# Reading a minibinder's interface with an AhpD family alkylhydroperoxidase

Our target was an alkylhydroperoxidase of the AhpD family, from Actinomycetes. The site lay across several helices and a loop near the start of the chain, where hydrophobic side chains mixed with polar and charged ones.

The target sequence, possibly one domain of a larger protein: MATDHAHAGFDVPAGSDPLGRPVDGSLLGKFIGAAFDGCTSCQDAHLTILVQDAPTTARLVELACVGVQQAMGGLPANLTDLASSDPSSREFRLLVAAGLHEGNDVMWARCAEMAPVERRAAANTAADLLVGLMS

The starting minibinder, 73 residues long: DRWRRLTRRARRLIRRAQRILRRGGSRREIEEVAREIEELIEEFEELYREPASDDIVVIKLVLMMIKVRLRKQ

Co-folded model of the target and the binder:
């Protein structure tokens, strides 16, 4: 339970975006820190900013995939199956499937094409997966 | 391989930390684990001084966050 709003941050390094689009690593760290602490009000505050920033959202999805792959020895099929009834958001699965099957560049482009509400759904799934690595 | 050795150590340390977070621990035990986490982060940084691979970024993120949570105990 998060009863204060001083959450840990981590400056997340920019990924290997071949187009050099800026990623807000500080915002990512703050969002992940709030999610780790279970502080929904801080998560929502950071998400309001994050969802306007497609490169930063794409980076978050990218890191969640890396974390899951490390923890499980691969990406579970249900995280890339668009027809799945999996609890992960469809938006997250769309991005991951694009990255896996069409390349990271395509995933970033698809993220940029999403509306902020779609990026919000993807980001929340990514955060849930990253927090789950702590379990 | 150095990567595998460090990641195995990271997993063991995360498990120790999780046990403390669940059941509590002495001030000495908590600080010992937090110090070991700091040392492990430094080892990852020394081994990979250039832009780190995303595998290392995620491990450091997890280690950093769990250290903070331990010290809030």
């Amino acid at each position: 339970m998060a009863t204060d709003h001083a959450h840990a941050g981590f400056d997340v390094p920019a990924g290997s975006d071949p187009l050099g689009r800026p990623v807000d690593g500080s915002l990512l760290g703050k969002f992940i820190g709030a999610a780790f602490d279970g502080c929904t009000s801080c998560q929502d505050a950071h998400l309001t900013i994050l969802v306007q920033d497609a490169p930063t959202t794409a980076r978050l999805v990218e890191l969640a995939c890396v974390g899951v792959q490390q923890a499980m020895g691969g990406l579970p099929a249900n995280l890339t199956d668009l027809a799945s009834s999996d609890p992960s958001s469809r938006e997250f699965r769309l991005l991951v499937a694009a990255g896996l099957h069409e390349g990271n560049d395509v995933m970033w482009a698809r993220c940029a094409e999403m509306a902020p509400v779609e990026r919000r759904a993807a980001a929340n799934t990514a955060a849930d997966l990253l927090v789950g690595l702590m379990s | 391989d150095r990567w595998r050795r460090l990641t195995r150590r990271a997993r063991r340390l995360i498990r120790r930390a999780q046990r403390i977070l669940r059941r509590g621990g002495s001030r000495r035990e908590i600080e010992e684990v937090a110090r070991e986490i700091e040392e492990l982060i430094e080892e990852f940084e020394e081994l990979y001084r250039e832009p780190a691979s995303d595998d290392i970024v995620v491990i450091k993120l997890v280690l950093m966050m769990i250290k903070v949570r331990l010290r809030k105990q």

Nothing here was assayed: the structures and all effects on binding were predicted by a model.

Let us first walk along the binder's third helix, which did most of the touching. At one end, its D54 formed a salt bridge with target R59, and its D55 hydrogen-bonded to target Q70. Next, binder V57, V58, L61, V62, M64 and M65 covered a greasy surface that included target F10, I32, F36, L63, V66 and M134. At the far end, binder V68, R69 and K72 met target A8, F36 and D37, respectively. From the first helix, binder Q18 reached the backbone of target M134.

Every replacement was made in the binder, and each trial was compared with the best design so far, which we will call the parent sequence.

## 1. R69->Y

The calculation strongly disfavored R69->Y. The arginine, late in the third helix, had rested against target F36. Two aromatic rings can pair well, but the tyrosine variant could not be placed reliably, so there was no evidence that these did.

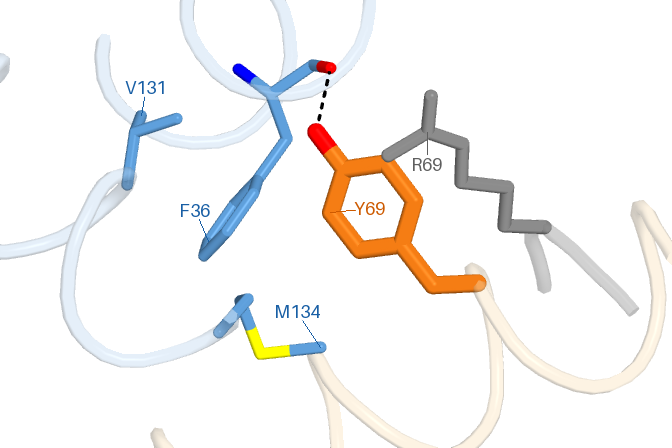
Binder R69->Y near target F36, V131 and M134, with the old side chain in gray, the new one in orange and the target's residues in blue. These views use one predicted model apiece and draw its polar contacts as dashes; only those that persist from model to model count as bonds in the text.

## 2. D55->N

With D55->N, early in the same helix, the ranking hardly moved. Asparagine kept the backbone and side-chain hydrogen bonds to target Q70, suggesting that the negative charge was dispensable. Binder R69 lost its contact with target F36, and the parent sequence stayed in place.

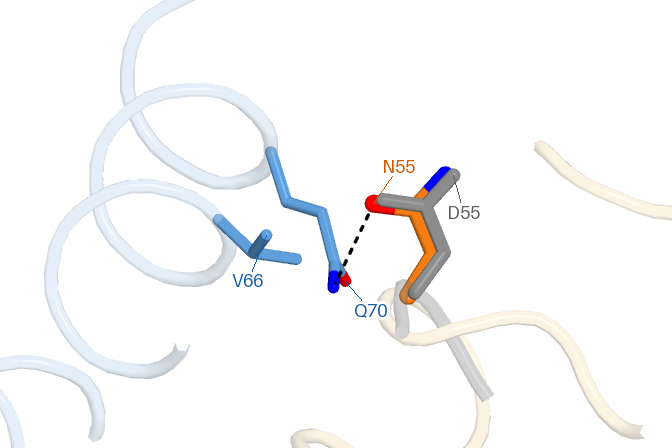
Binder D55->N beside target V66 and Q70.

## 3. L61->Y

The replacement L61->Y ranked worse. Leucine had nestled against target F10 and I32 in the middle of the interface, whereas the variant's position was uncertain. A larger ring with a polar tip may have fitted that hydrophobic patch poorly.

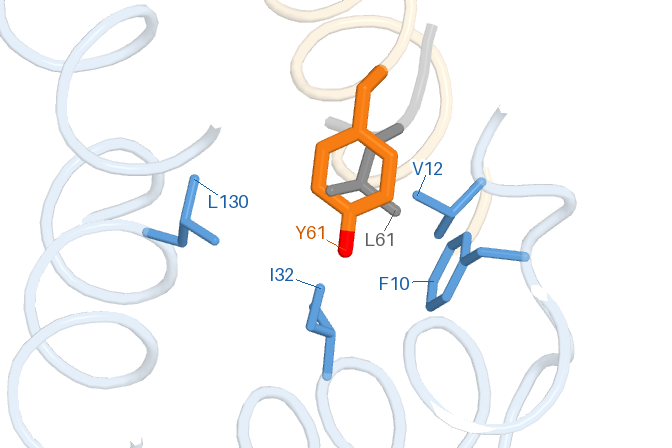
Binder L61->Y among target F10, V12, I32 and L130.

## 4. D55->L

D55->L was disfavored by the calculation, and no dependable arrangement of the complex emerged. Compare leucine with the asparagine we saw earlier: it has a similar shape, but its side chain cannot hydrogen-bond to target Q70. That difference may have mattered.

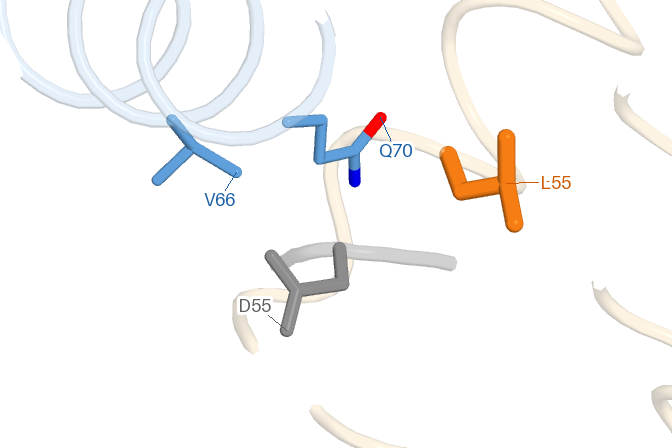
Binder D55->L near target V66 and Q70, with the variant laid onto the earlier design's pose.

## 5. R69->I

The modelled interface deteriorated sharply with R69->I. Arginine's contact with target F36 gave way to a complex too uncertain to read. Isoleucine is shorter and branches near the backbone, so it perhaps lacked the necessary reach.

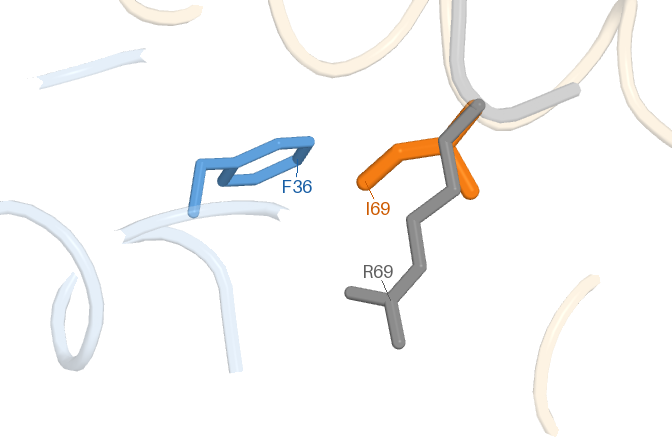
Binder R69->I beside target F36.

## 6. R69->N

R69->N ranked worse than the parent sequence. Again the model could not settle on where the binder sat. Polarity on a short side chain was apparently no substitute for an arginine lying against target F36.

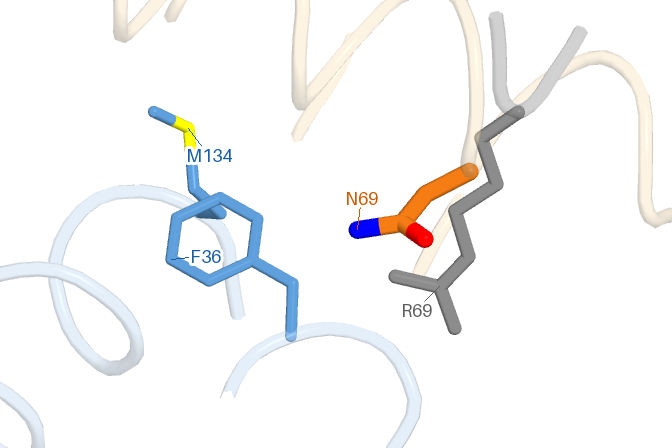
Binder R69->N near target F36 and M134.

## 7. K60->M and V68->S

Together, K60->M and V68->S were favored by the calculation. Both lay in the third helix. Position 60 had no steady target contact before or after, and serine touched target A8 just as valine had. The contacts therefore did not explain the gain, and neither replacement could be credited alone. Both were carried into the new parent sequence.

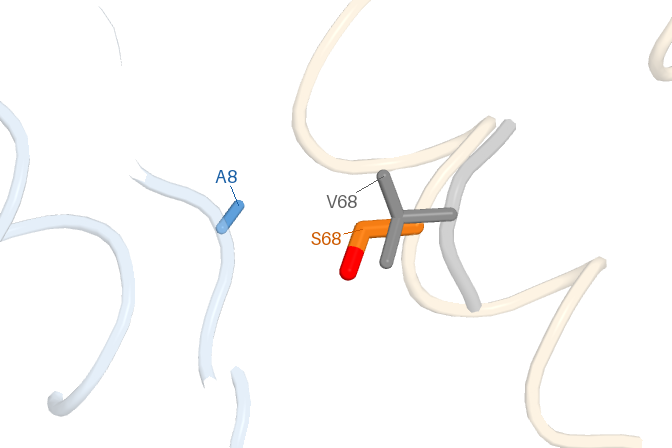
Binder V68->S beside target A8.

## 8. R69->Y

On this updated parent sequence, R69->Y ranked worse. Here the arginine had been hydrogen-bonding to the backbone of target F36, while the tyrosine variant had no trustworthy placement. A rigid ring probably could not mimic arginine's flexible chain and hydrogen-bonding tip.

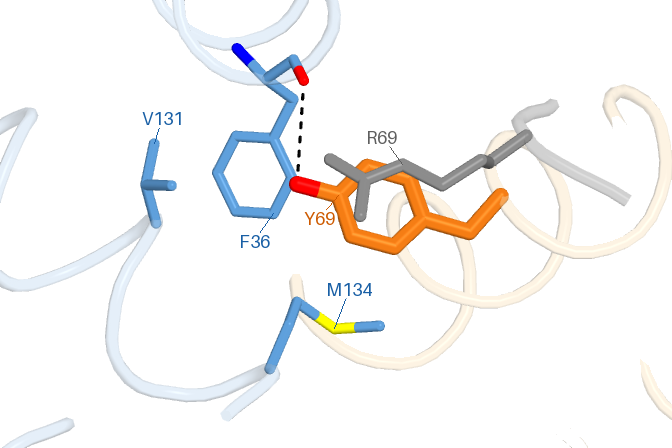
Binder R69->Y with target F36, V131 and M134.

## 9. D55->T and L61->M

Pairing D55->T with L61->M left the ranking about level. Threonine still touched target Q70 but lost the hydrogen bonds, and methionine, flexible and hydrophobic, kept leucine's contacts with target F10 and I32. Elsewhere, binder D54 met target L63, while binder M65 let go of target G33. Neither replacement was kept.

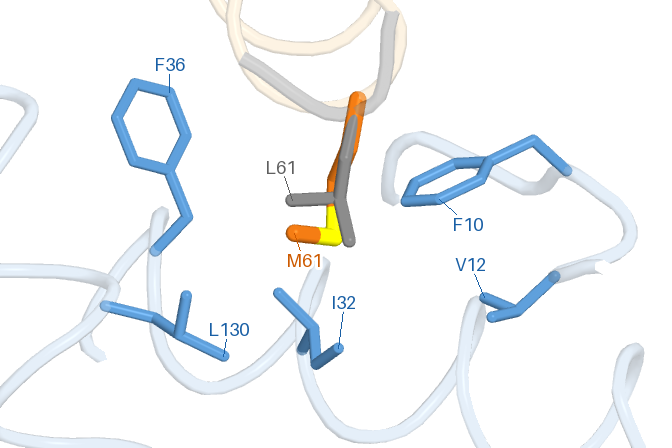
Binder L61->M among target F10, V12, I32, F36 and L130.

## 10. D55->Q

The calculation was essentially indifferent to D55->Q. Glutamine stayed against target Q70 and preserved the backbone hydrogen bond, though not the side-chain one, and binder D54 picked up target L63. The position seemed to accept several polar residues, and the parent sequence kept its aspartate.

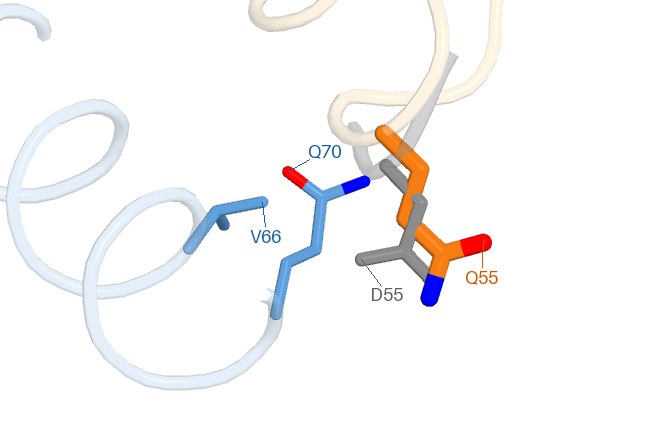
Binder D55->Q beside target V66 and Q70.

## 11. M65->I

With M65->I, the modelled interface deteriorated. From the third helix, methionine had spread across target A8, I32, G33, F36 and M134, but isoleucine reached only A8 and F36. Binder R69 also lost its hydrogen bond to the backbone of target F36. Being hydrophobic was evidently not enough, and methionine's length and flexibility probably counted too.

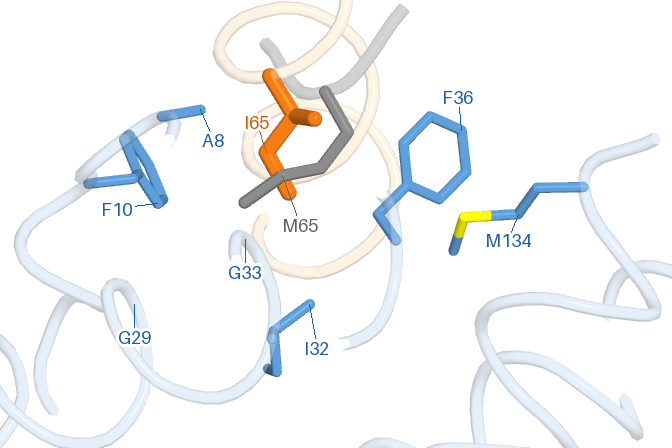
Binder M65->I amid target residues including A8, I32, G33, F36 and M134.

## 12. Q18->R

Q18->R, in the first helix, ranked about the same. Glutamine had hydrogen-bonded to the backbone of target L133 and M134. Arginine bonded to that of M134 and S135 instead, leaning on both, and binder D54 gained contact with target L63. This looked like an even trade at the end of the target chain, and it was not carried forward.

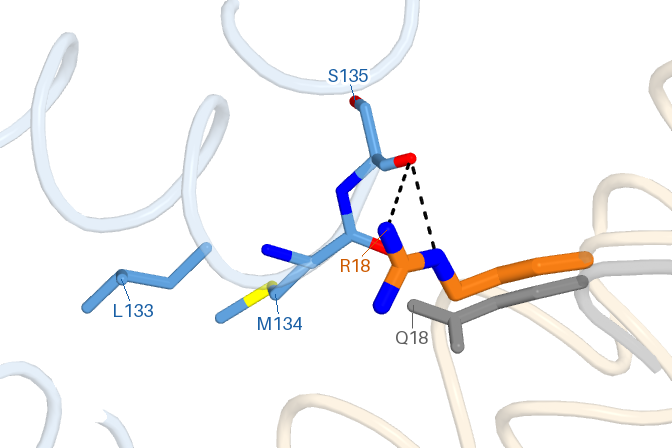
Binder Q18->R near target L133, M134 and S135.

## 13. D55->T

On its own, D55->T was neither favored nor disfavored. Threonine touched target Q70 without hydrogen-bonding to it, and binder D54 again met target L63. Those bonds thus appeared optional, so leucine's earlier result may have owed more to its greasy bulk than to a missing bond. The parent sequence was unchanged.

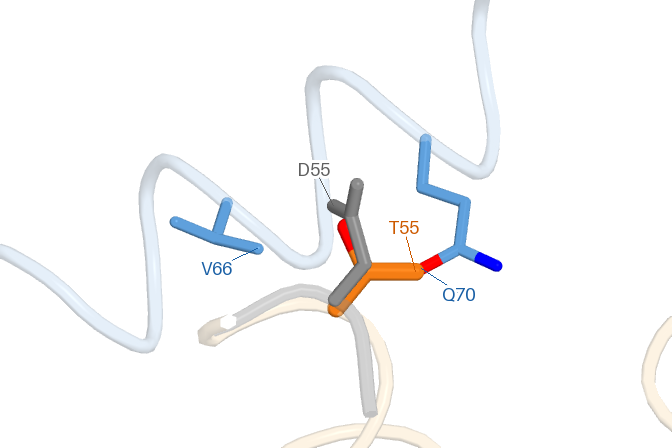
Binder D55->T beside target V66 and Q70.

## 14. I37->M

The modelled interface improved with I37->M. This position, in the second helix, had no steady target contact with either side chain. Elsewhere, binder R69 gained a salt bridge with target D37, while binder D55 lost its close packing against target Q70. The effect was presumably indirect, perhaps through how the binder's helices fitted together. M37 joined the parent sequence.

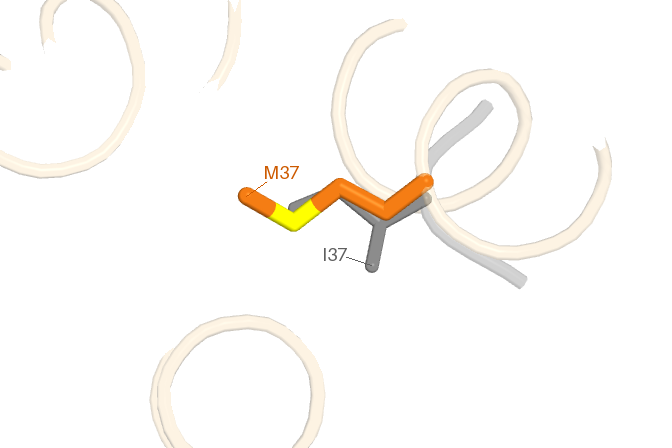
Binder I37->M, with no target residue close enough to be drawn.

## 15. P51->I

P51->I ranked far better. Neither residue made lasting contact with the target from this loop before the third helix. Binder D55 regained its packing against target Q70, but that hardly explained so large a gain. Proline restricts the backbone, so isoleucine may have let the loop seat the helix more comfortably. I51 was carried forward.

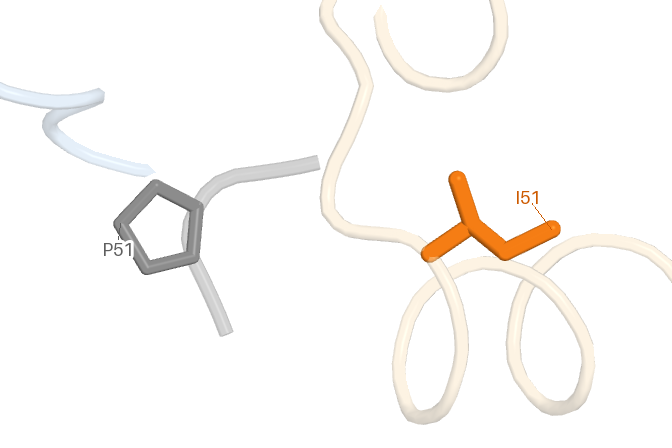
Binder P51->I, with the old binder laid onto the new pose and no target residue near enough to be drawn.

## 16. V58->S and M65->Q

The combination of V58->S and M65->Q was strongly disfavored. Valine had sat against target L63, V66, G67 and Q70, and methionine against target I32, G33 and F36. The variant could not be positioned with any certainty. Making both side chains polar probably undermined hydrophobic packing, although this trial could not separate their effects.

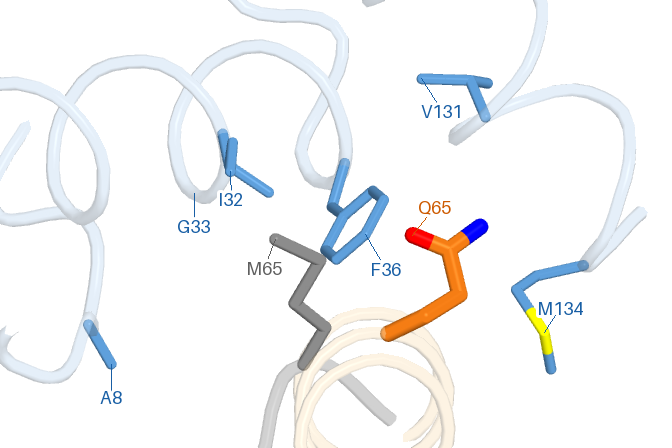
Binder M65->Q among target A8, I32, G33, F36, V131 and M134.

## 17. R69->V

The calculation disfavored R69->V. Valine still touched target F36 but could not supply arginine's hydrogen bond to its backbone. Target M134, meanwhile, gained packing from binder Q18 and lost it from binder V62. As with the other replacements here, arginine's combination of reach and a polar tip seemed to be missed.

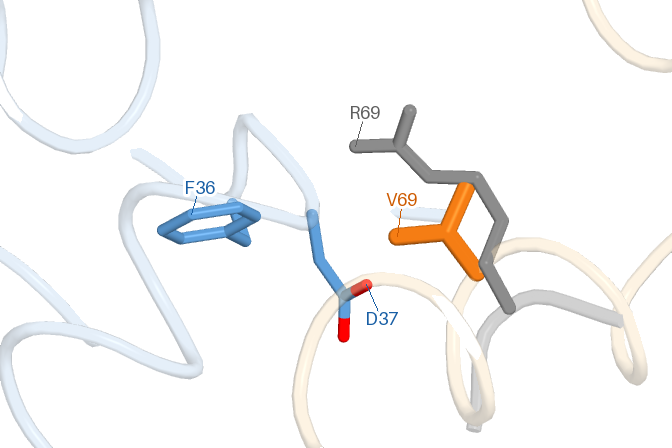
Binder R69->V beside target F36 and D37.

## 18. Q18->L and L61->V

Q18->L with L61->V ranked far worse. Leucine at 18 touched target M134 without the backbone hydrogen bond, and valine at 61 met target V12, P13 and L63 instead of F10 and I32.

Notice that the whole binder shifted. Its I14 and R15 reached target Q70 and A71, respectively, while its Y48 left target P13 and its D54 left target L63 and V66. The new contacts apparently did not make up for the old ones, and neither replacement could be blamed alone.

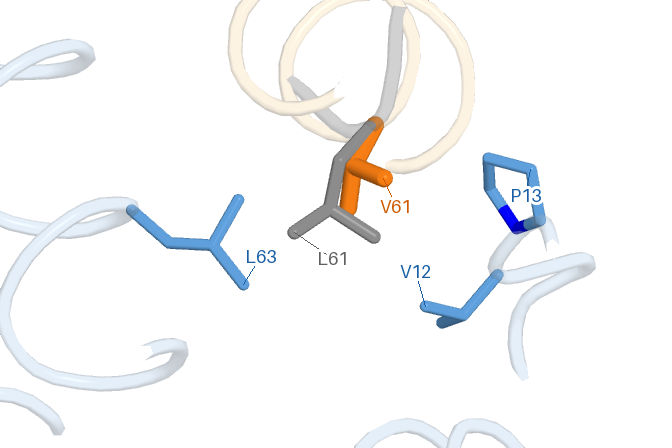
Binder L61->V near target V12, P13 and L63, with the old binder laid onto the new pose.

## 19. M65->Q

With M65->Q alone, the modelled interface deteriorated greatly. Glutamine touched target F36 and M134 but gave up I32 and G33. Binder S68 lost target A8, and binder R69 moved its packing from target F36 to M134. Glutamine is about as long as methionine, so its polar amide was the likely problem on this hydrophobic surface.

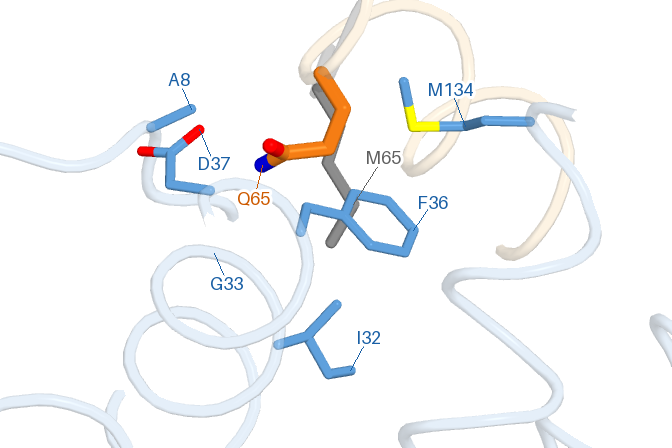
Binder M65->Q among target A8, I32, G33, F36, D37 and M134.

## What this target wants from a binder

The best design carried I37->M, P51->I, K60->M and V68->S. It ranked far better than the start, and its interface was predicted with confidence. In that final model, binder M60 also rested against target F10.

Its sequence: DRWRRLTRRARRLIRRAQRILRRGGSRREIEEVAREMEELIEEFEELYREIASDDIVVIMLVLMMIKSRLRKQ

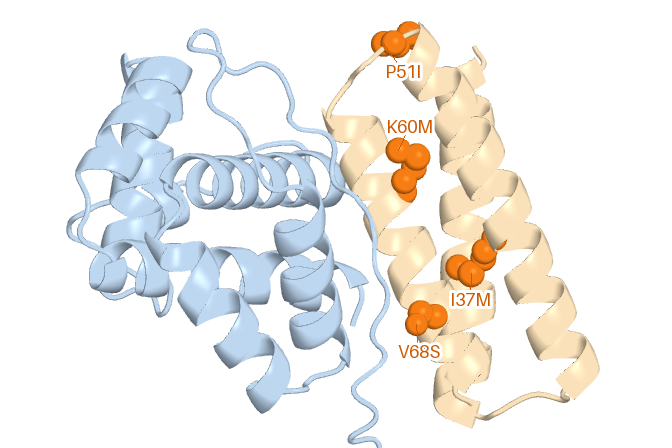
The whole final complex, with the target in pale blue, the binder in pale orange and the side chains that differ from the start as orange spheres.

So what should we take away? The predictions favored a helix with a hydrophobic middle: binder V58 against target L63 and V66, leucine or perhaps methionine at 61 against target F10 and I32, and methionine at 65 across target I32, G33 and F36. They disfavored tyrosine at 61, and both a branched and a polar side chain at 65. Serine at 58 and valine at 61 were disfavored too, but were only tried in pairs.

At the edges, the predictions favored arginine at 69, beside target F36, over tyrosine, isoleucine, asparagine and valine. Binder position 55, facing target Q70, accepted aspartate, asparagine, glutamine or threonine, but not leucine. Either glutamine or arginine at 18 could hydrogen-bond to the backbone of target M134. Binder D54 held its salt bridge with target R59 in the final model, though it was never varied.

Finally, the predictions favored methionine at 60 together with serine at 68, and, away from the target, methionine at 37 and especially isoleucine at 51. For predicted binding, the best course was to preserve the hydrophobic middle and its polar edges while varying the helix and loop that supported them.